Editing a minibinder against a 4'-phosphopantetheinyl transferase domain

The starting design is an 89-residue minibinder that lays its second and third helices across the strands of its target, a 4'-phosphopantetheinyl transferase domain-containing protein from Bacillaceae. Every structure and outcome here is computed, and none comes from an assay.

Target sequence: MKVEIQDLWDNLVFHYEQTEEFQLIILDNKKVEYMWDNYNTSLLKILHKKDLQYATSNGRFIERIGARLAVKLAYNKFYPKENLTDIFIQSDTRGAPSLWYQTHEIKHVVISLTHIPNYSGACLHSINSF

Starting binder: MVEKLDEILEEIDKGNRKGVLEKIALYLPAFKKDKRYRKYADVLLNIALQLIAGGIVSGELPEEEAKKKMEEFKKIVEETKKEVAEIEQ

Co-folded model of the target and the binder:
Amino acid sequence: MKVEIQDLWDNLVFHYEQTEEFQLIILDNKKVEYMWDNYNTSLLKILHKKDLQYATSNGRFIERIGARLAVKLAYNKFYPKENLTDIFIQSDTRGAPSLWYQTHEIKHVVISLTHIPNYSGACLHSINSF
Amino acid sequence: MVEKLDEILEEIDKGNRKGVLEKIALYLPAFKKDKRYRKYADVLLNIALQLIAGGIVSGELPEEEAKKKMEEFKKIVEETKKEVAEIEQ
């Protein structure tokens, strides 16, 4: 599986900031919607089934897809060899999101995500700060 | 953490919109690092999202609308401060 991540980045990312251990990323949901409507195979190569199920089930599909894409694109910047379609976002009972691979929580990165109609955003903090 | 939120409130009161964004970015990692405060990082991230993407820092949003948004942010940070203060007691 090889998706041109740089092409997704170039088309979707509205704003990006990073330090050695912190990332802030914002996507343009109009561009997310355009890509979803016209050639979503590129998105389906990085979105997990659980990401799609969550977005379908909770309304504001494009905003929620945008937030998940934001997390995954930023994650890939620091962890480029990991397969993005194998990871997903899952919230605990209080609504705090985290990254997962199969049944294991990815604990080396703490995530936050949010969205408004036209933009989705995420921040990621690497706990192993070096 | 209350002191960090007070610094954000101070920038809001000064009308320093870029300063609000800068303080949020500076302190987001601290809120995320501690499990007791992690949920408030999402609140601050949402404010940062609106400052950047909503055109408040850039000046693209009309001034009266930007002022209304900043008052909304002030109320949100004040509510966050109350909750954080209860944790720290």

On binder helix 2, Leu28 and Pro29 meet target Phe22, while Lys32 lies against target Val110 and Cys123. On helix 3, Asp42 and Asn46 hydrogen-bond to target Ser112 and Thr114, respectively, and Leu45 sits between those residues and target Ala122 and Cys123. Farther along, binder Leu49, Ile52 and Ala53 cover a patch around target Phe14, Ile26 and Tyr119. Each candidate is made from, and compared with, the best design so far, called the baseline.

The first candidate is L49M+I52V. In silico, its affinity is about on par with the baseline, which stays. Binder Met49 keeps the leucine's partners and adds target Thr114 and Ser120, while binder Val52 adds target Phe14. This patch seems to accept other hydrophobic shapes without rewarding the extra contacts.

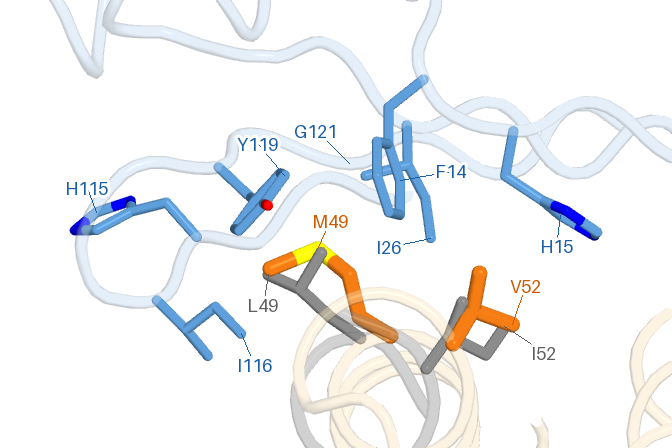
L49M+I52V near target His15, Ile26 and Tyr119, with old side chains gray, new ones orange and target residues blue. Each close-up shows one of several predicted models, with close polar atoms joined by dashes; only those that persist from model to model count as bonds in the text.

Predicted affinity after A25L+R38Q stands above that of the baseline. On binder helix 2, Ala25 has no steady partner, but the longer leucine reaches target Phe22 and Leu24. Binder Gln38 gives up the arginine's contact with target Val110 and only grazes Ala96. The new hydrophobic packing may explain the gain, although binder Leu28 and Pro29 lose target Phe22. Both edits carry forward.

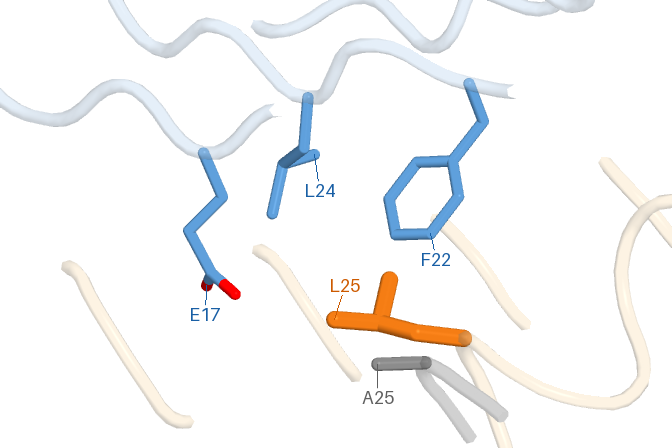
A25L beside target Glu17, Phe22 and Leu24.

Upon L45Y+N46S, the complex is predicted to form far less readily. The binder can no longer be placed reliably, so its new contacts are unknown. Tyrosine may push a hydroxyl into the site that binder Leu45 fills near target Ala122 and Cys123, and serine may be too short to keep the asparagine's hydrogen bond to target Thr114.

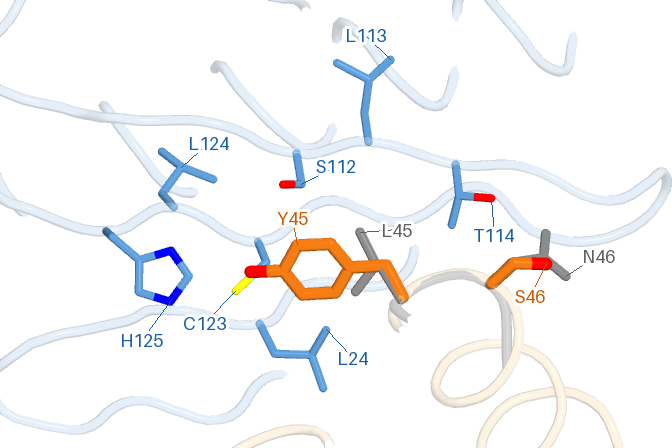
L45Y+N46S laid onto the baseline's pose, near target Ser112, Thr114 and Cys123.

The next entry, D42K+A53H, is a large predicted regression, again without a trustworthy pose. One edit reverses the charge of the binder residue bonded to target Ser112, and the other puts a ring where a methyl group meets target Tyr119. Either could be responsible.

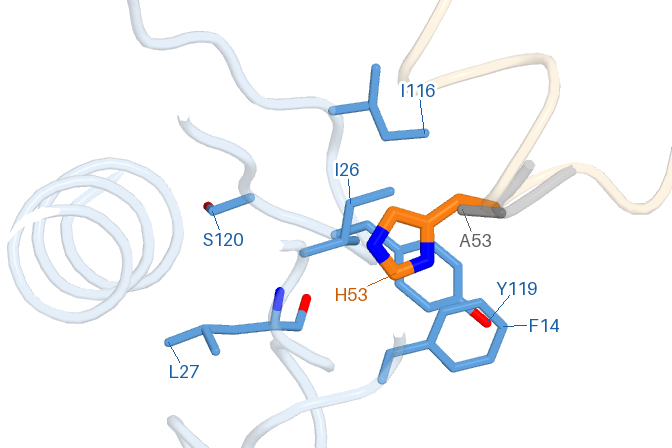
A53H overlaid on the baseline's pose, with target Phe14, Ile26 and Tyr119.

The L28F+I52R candidate is expected to bind less strongly. Binder Phe28 adds target Ser112 to the existing Cys123 contact, and binder Arg52 keeps target His15 and Ile26 while forming a salt bridge with Glu17. These gains do not explain the decline, though partly burying a charge beside target Ile26 may cost more than the bridge returns.

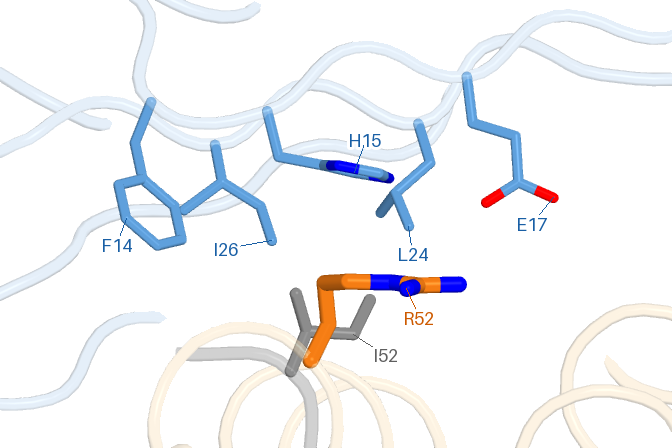
I52R among target His15, Glu17 and Ile26.

For P29I+A53D, computed affinity declines sharply, and no dependable arrangement emerges. In the baseline, binder Pro29 touches target His125 and binder Ala53 touches target Tyr119. A carboxylate is plausibly a poor match for that tyrosine's hydrophobic surroundings, but replacing the proline may also matter.

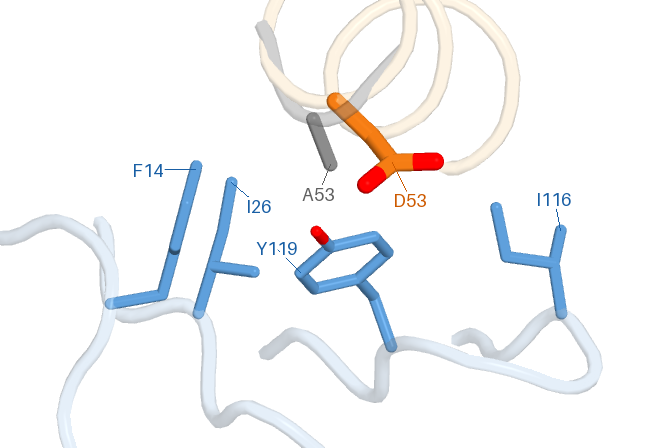
A53D placed on the baseline's pose, near target Phe14, Ile26 and Tyr119.

Modelled affinity after L45Q+Q50M stands far below the baseline's, and the binder's placement becomes uncertain. In the baseline, binder Gln50 meets only target Ile116, whereas binder Leu45 spans the target strands bearing Leu113 and Ala122. A polar amide in that central site is the likelier culprit, since it must shed water to enter.

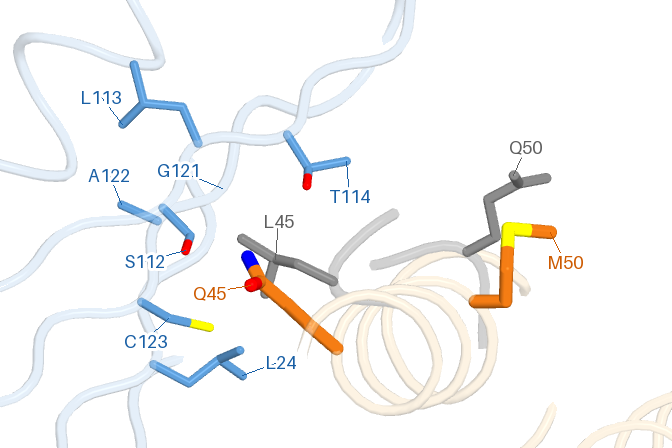
L45Q+Q50M with target Leu113, Thr114, Ala122 and Cys123.

Upon K32L+V57I, the complex is expected to form far more readily. Binder Lys32 touches target Val110 and hydrogen-bonds to the backbone of Ile111. Leucine trades that bond for broad packing across target Val110, Ile111, Ser112, Cys123 and Leu124, and binder Leu28 and Pro29 regain target Phe22. Binder position 57, in a loop, has no lasting target contact before or after, so the leucine is the likelier source of the gain, though it is not tested alone. Both edits join the baseline.

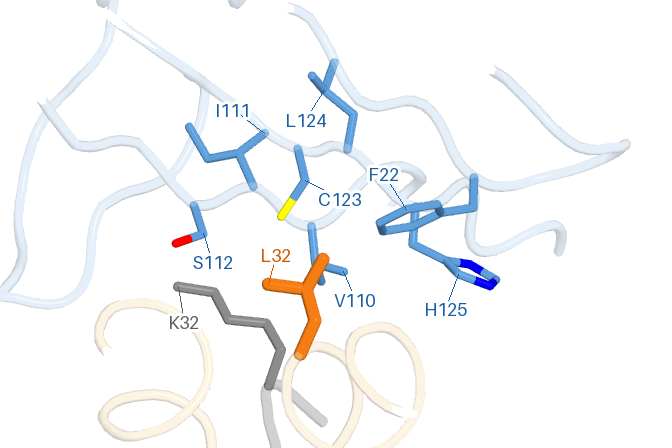
K32L against target Val110, Ile111, Ser112, Cys123 and Leu124.

A41V+L45A enters as a predicted regression. On binder helix 3, Val41 makes firmer contact with target Ser112 than alanine does, but Ala45 only brushes target Thr114 and Cys123. Shortening the leucine probably leaves a gap that the valine a turn away cannot fill.

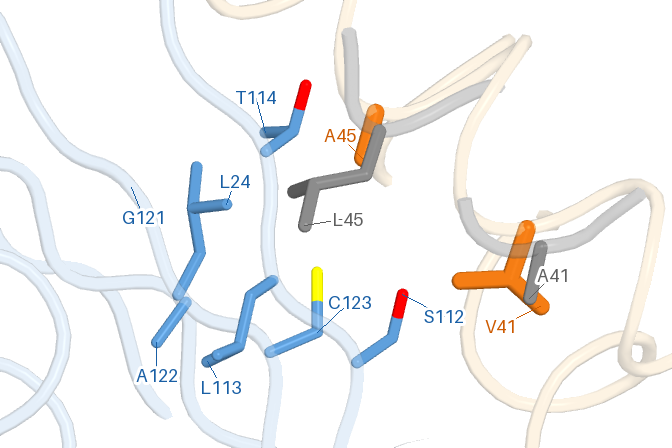
A41V+L45A near target Ser112, Thr114 and Cys123.

The L32S+L49Y candidate is predicted to bind far less strongly, and it finds no convincing position on the target. Serine is too small and polar to reproduce the packing of binder Leu32. Tyrosine may also crowd the space that binder Leu49 occupies between target Ile26 and Ile116.

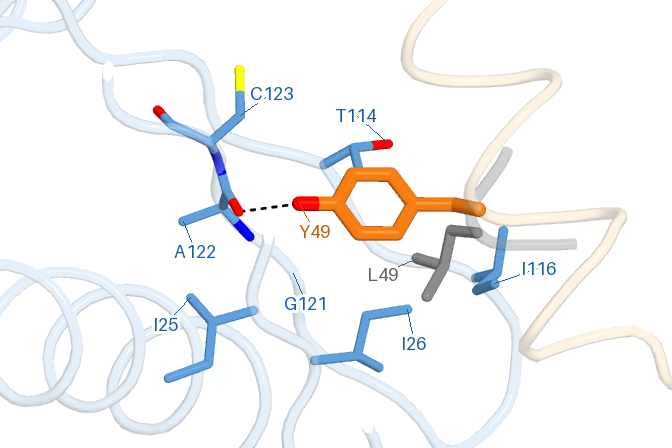
L49Y with target Ile26, Thr114 and Ile116.

In silico, the L32A+L45I candidate's affinity falls steeply. Binder Ala32 keeps only glancing contact with target Val110 and Ser112, while binder Ile45 retains the leucine's partners except target Leu113. Binder Lys33 also leaves target His125. The thinner packing along helix 2 looks like the larger problem.

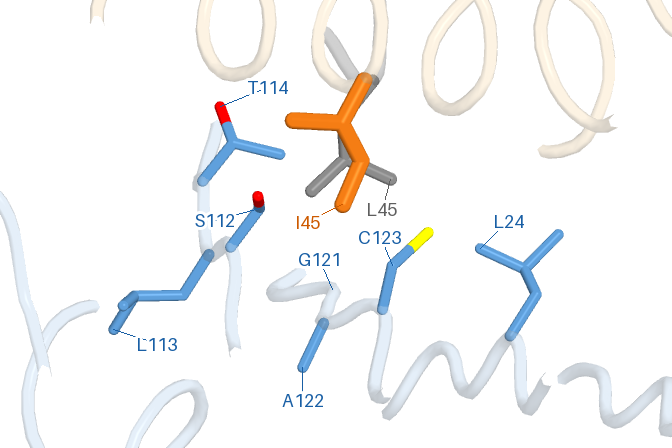
L45I among target Ser112, Leu113, Ala122 and Cys123.

Computed affinity after Q38K+L45I stands below the baseline's. Binder Lys38 turns faint contacts into hydrogen bonds to the backbone of target Pro97 and Ile111, but binder Ile45 loses target Ser112 and Leu113 while gaining Leu24. Isoleucine, which branches closer to the backbone, may fit less well than leucine. The milder drop with this partner edit suggests that L32A adds to the previous candidate's loss.

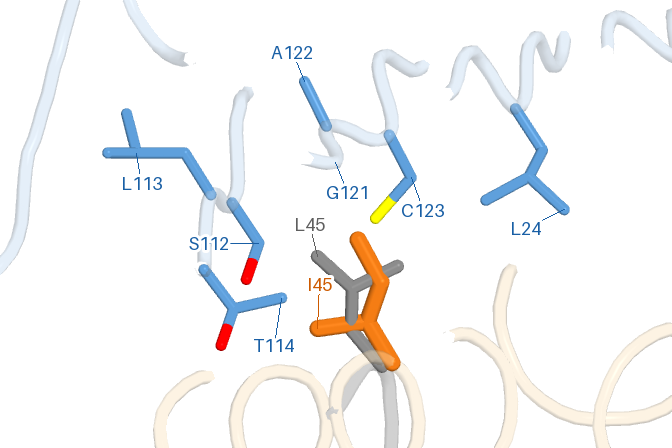
L45I beside target Leu24, Thr114, Ala122 and Cys123.

Upon L32K+L49Y, the complex is predicted to form far less readily, with no reliable geometry to inspect. Restoring lysine presumably undoes the packing of binder Leu32 around target Cys123. Yet earlier designs sit on the target with that lysine, which casts suspicion on binder Tyr49, as neither candidate carrying it can be placed.

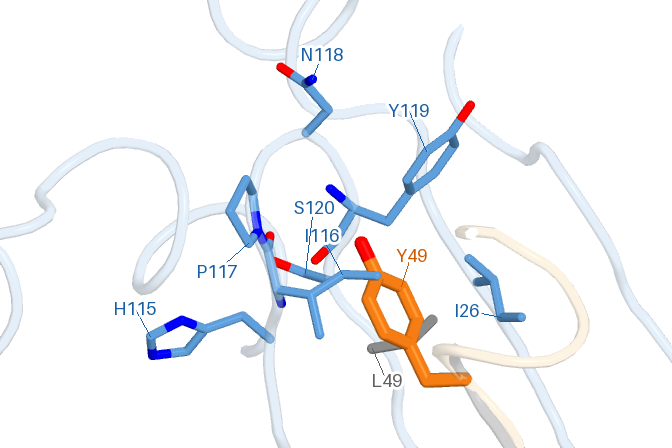
L49Y laid onto the baseline's pose, near target Ile26, Ile116 and Tyr119.

The entry D42E+A53P is a predicted improvement. Binder Glu42 hydrogen-bonds to target Ser112, the aspartate's partner, through its own backbone, and binder Pro53 meets target Phe14 and Tyr119 as alanine does. Proline's compact ring may suit those aromatic neighbors. Elsewhere, binder Leu32 gains target Phe22, binder Leu45 gains target Leu24 as binder Leu25 loses it, and binder Gln38 bonds to the backbone of target Pro97, suggesting that the helices settle differently. Both edits are kept.

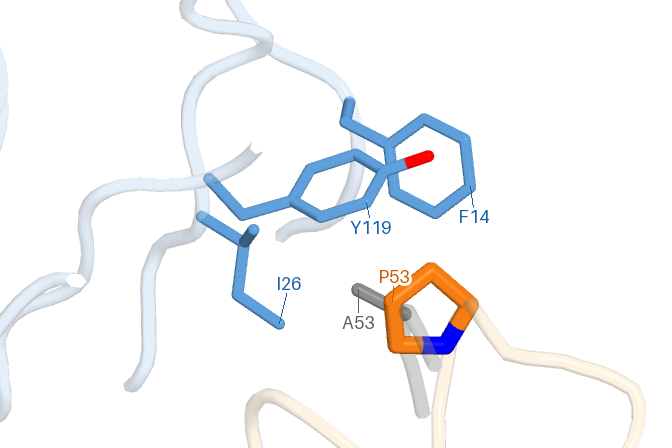
A53P with target Phe14, Ile26 and Tyr119.

The E42M+I52Y candidate is expected to bind about as strongly as the baseline, which stays. Binder Met42 preserves the backbone hydrogen bond to target Ser112, so a negative charge there appears dispensable. Binder Tyr52 keeps target His15 and exchanges Ile26 for Phe14, another sign that this position tolerates different shapes.

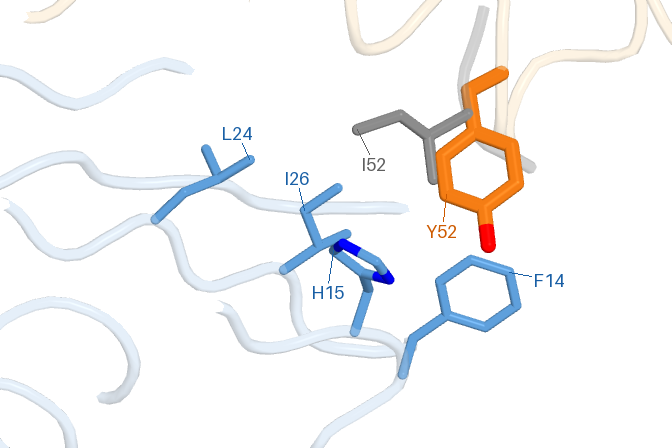
I52Y near target Phe14, His15 and Ile26.

With L32F+E42K, computed affinity declines sharply. Binder Phe32 has the same partners as leucine, while binder Lys42 loses the bond to target Ser112 and rests against Thr114. Binder Gln38 also loses its bond to target Pro97. Both candidates with Lys42 fare poorly, hinting that lysine is unwelcome there, although crowding by the phenylalanine is possible too.

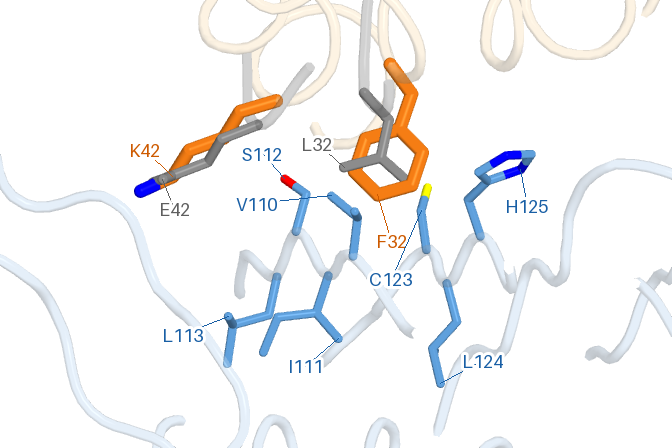
L32F+E42K with target Val110, Ser112 and Cys123.

Predicted affinity after L32F+L45A stands far below the baseline's. Binder Phe32 now retains only target Phe22, Ser112 and Cys123, and binder Ala45 merely skims target Thr114 and Cys123. The hydrogen bonds to target Pro97 and Ser112 disappear. Extra bulk on one helix apparently cannot replace bulk removed from the other.

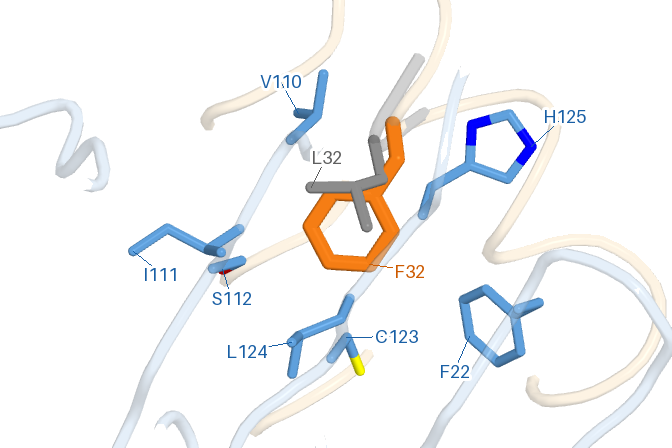
L32F among target Phe22, Val110, Ser112 and Cys123.

Upon K33R+L45F, the modelled complex forms about as readily, so the baseline is unchanged. Binder Arg33 meets target His125 as lysine does. Binder Phe45 keeps most of the leucine's partners, swapping target Leu113 for Gly121. Since a ring can fit here, the earlier loss with Y45 and S46 in the binder more likely reflects the tyrosine's hydroxyl or the serine than size alone, though the baselines differ.

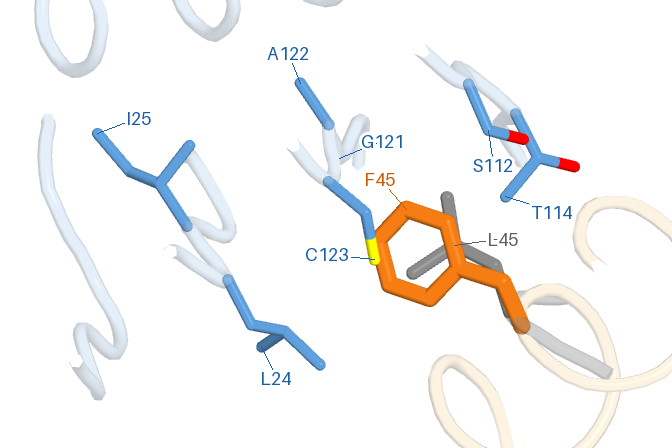
L45F near target Leu24, Gly121, Ala122 and Cys123.

K33H+L45N comes in as a large predicted regression, with no credible placement of the binder. Histidine alters the binder residue touching target His125, but the asparagine is more suspect. Like glutamine before it, it offers a polar amide to a largely nonpolar site around target Leu24, Ala122 and Cys123.

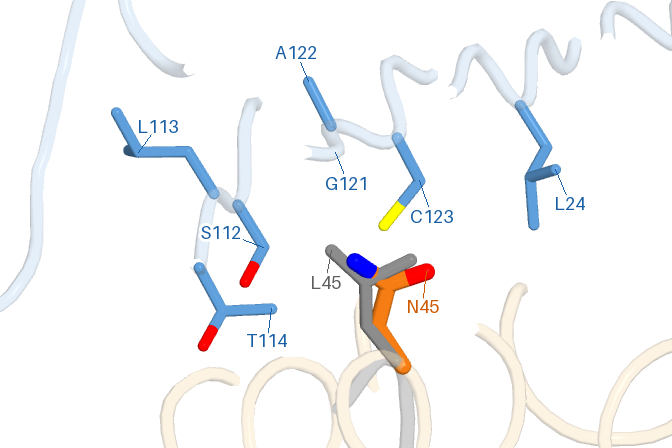
L45N overlaid on the baseline's pose, with target Leu24, Ala122 and Cys123.

The best design overall carries A25L+K32L+R38Q+D42E+A53P+V57I. It is predicted to bind far better than the start, and its interface is modelled with confidence.

Final binder: MVEKLDEILEEIDKGNRKGVLEKILLYLPAFLKDKRYQKYAEVLLNIALQLIPGGIISGELPEEEAKKKMEEFKKIVEETKKEVAEIEQ

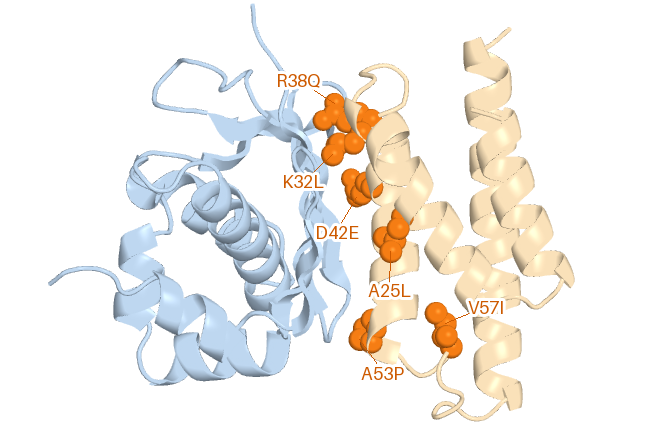
The whole final complex, with the target pale blue, the binder pale orange and side chains that differ from the start as orange spheres.

Because the edits come in pairs, each position's preferences are inferences. The predictions favor a hydrophobic core at binder positions 32, 45 and 49, laid across the target's strands. Leucine suits all three, covering target Val110 and Cys123 from position 32, Leu24 and Ala122 from 45, and Ile26 and Ile116 from 49. Phenylalanine at 45 and methionine at 49 appear tolerable. Around this core, they favor a compact nonpolar residue such as proline at binder position 53, facing target Phe14 and Tyr119, and an uncharged, largely hydrophobic one at 52. The favored design also holds target Phe22 with binder Leu28 and Pro29, and makes hydrogen bonds from Gln38, Asn46 and the backbone of position 42.

On the binder, the predictions argue against polar residues, alanine or isoleucine at 45, small or charged residues and possibly phenylalanine at 32, tyrosine at 49, lysine at 42, aspartate or histidine at 53, and perhaps arginine at 52. Overall, they favor well-fitted nonpolar packing over an added salt bridge or hydrogen bond.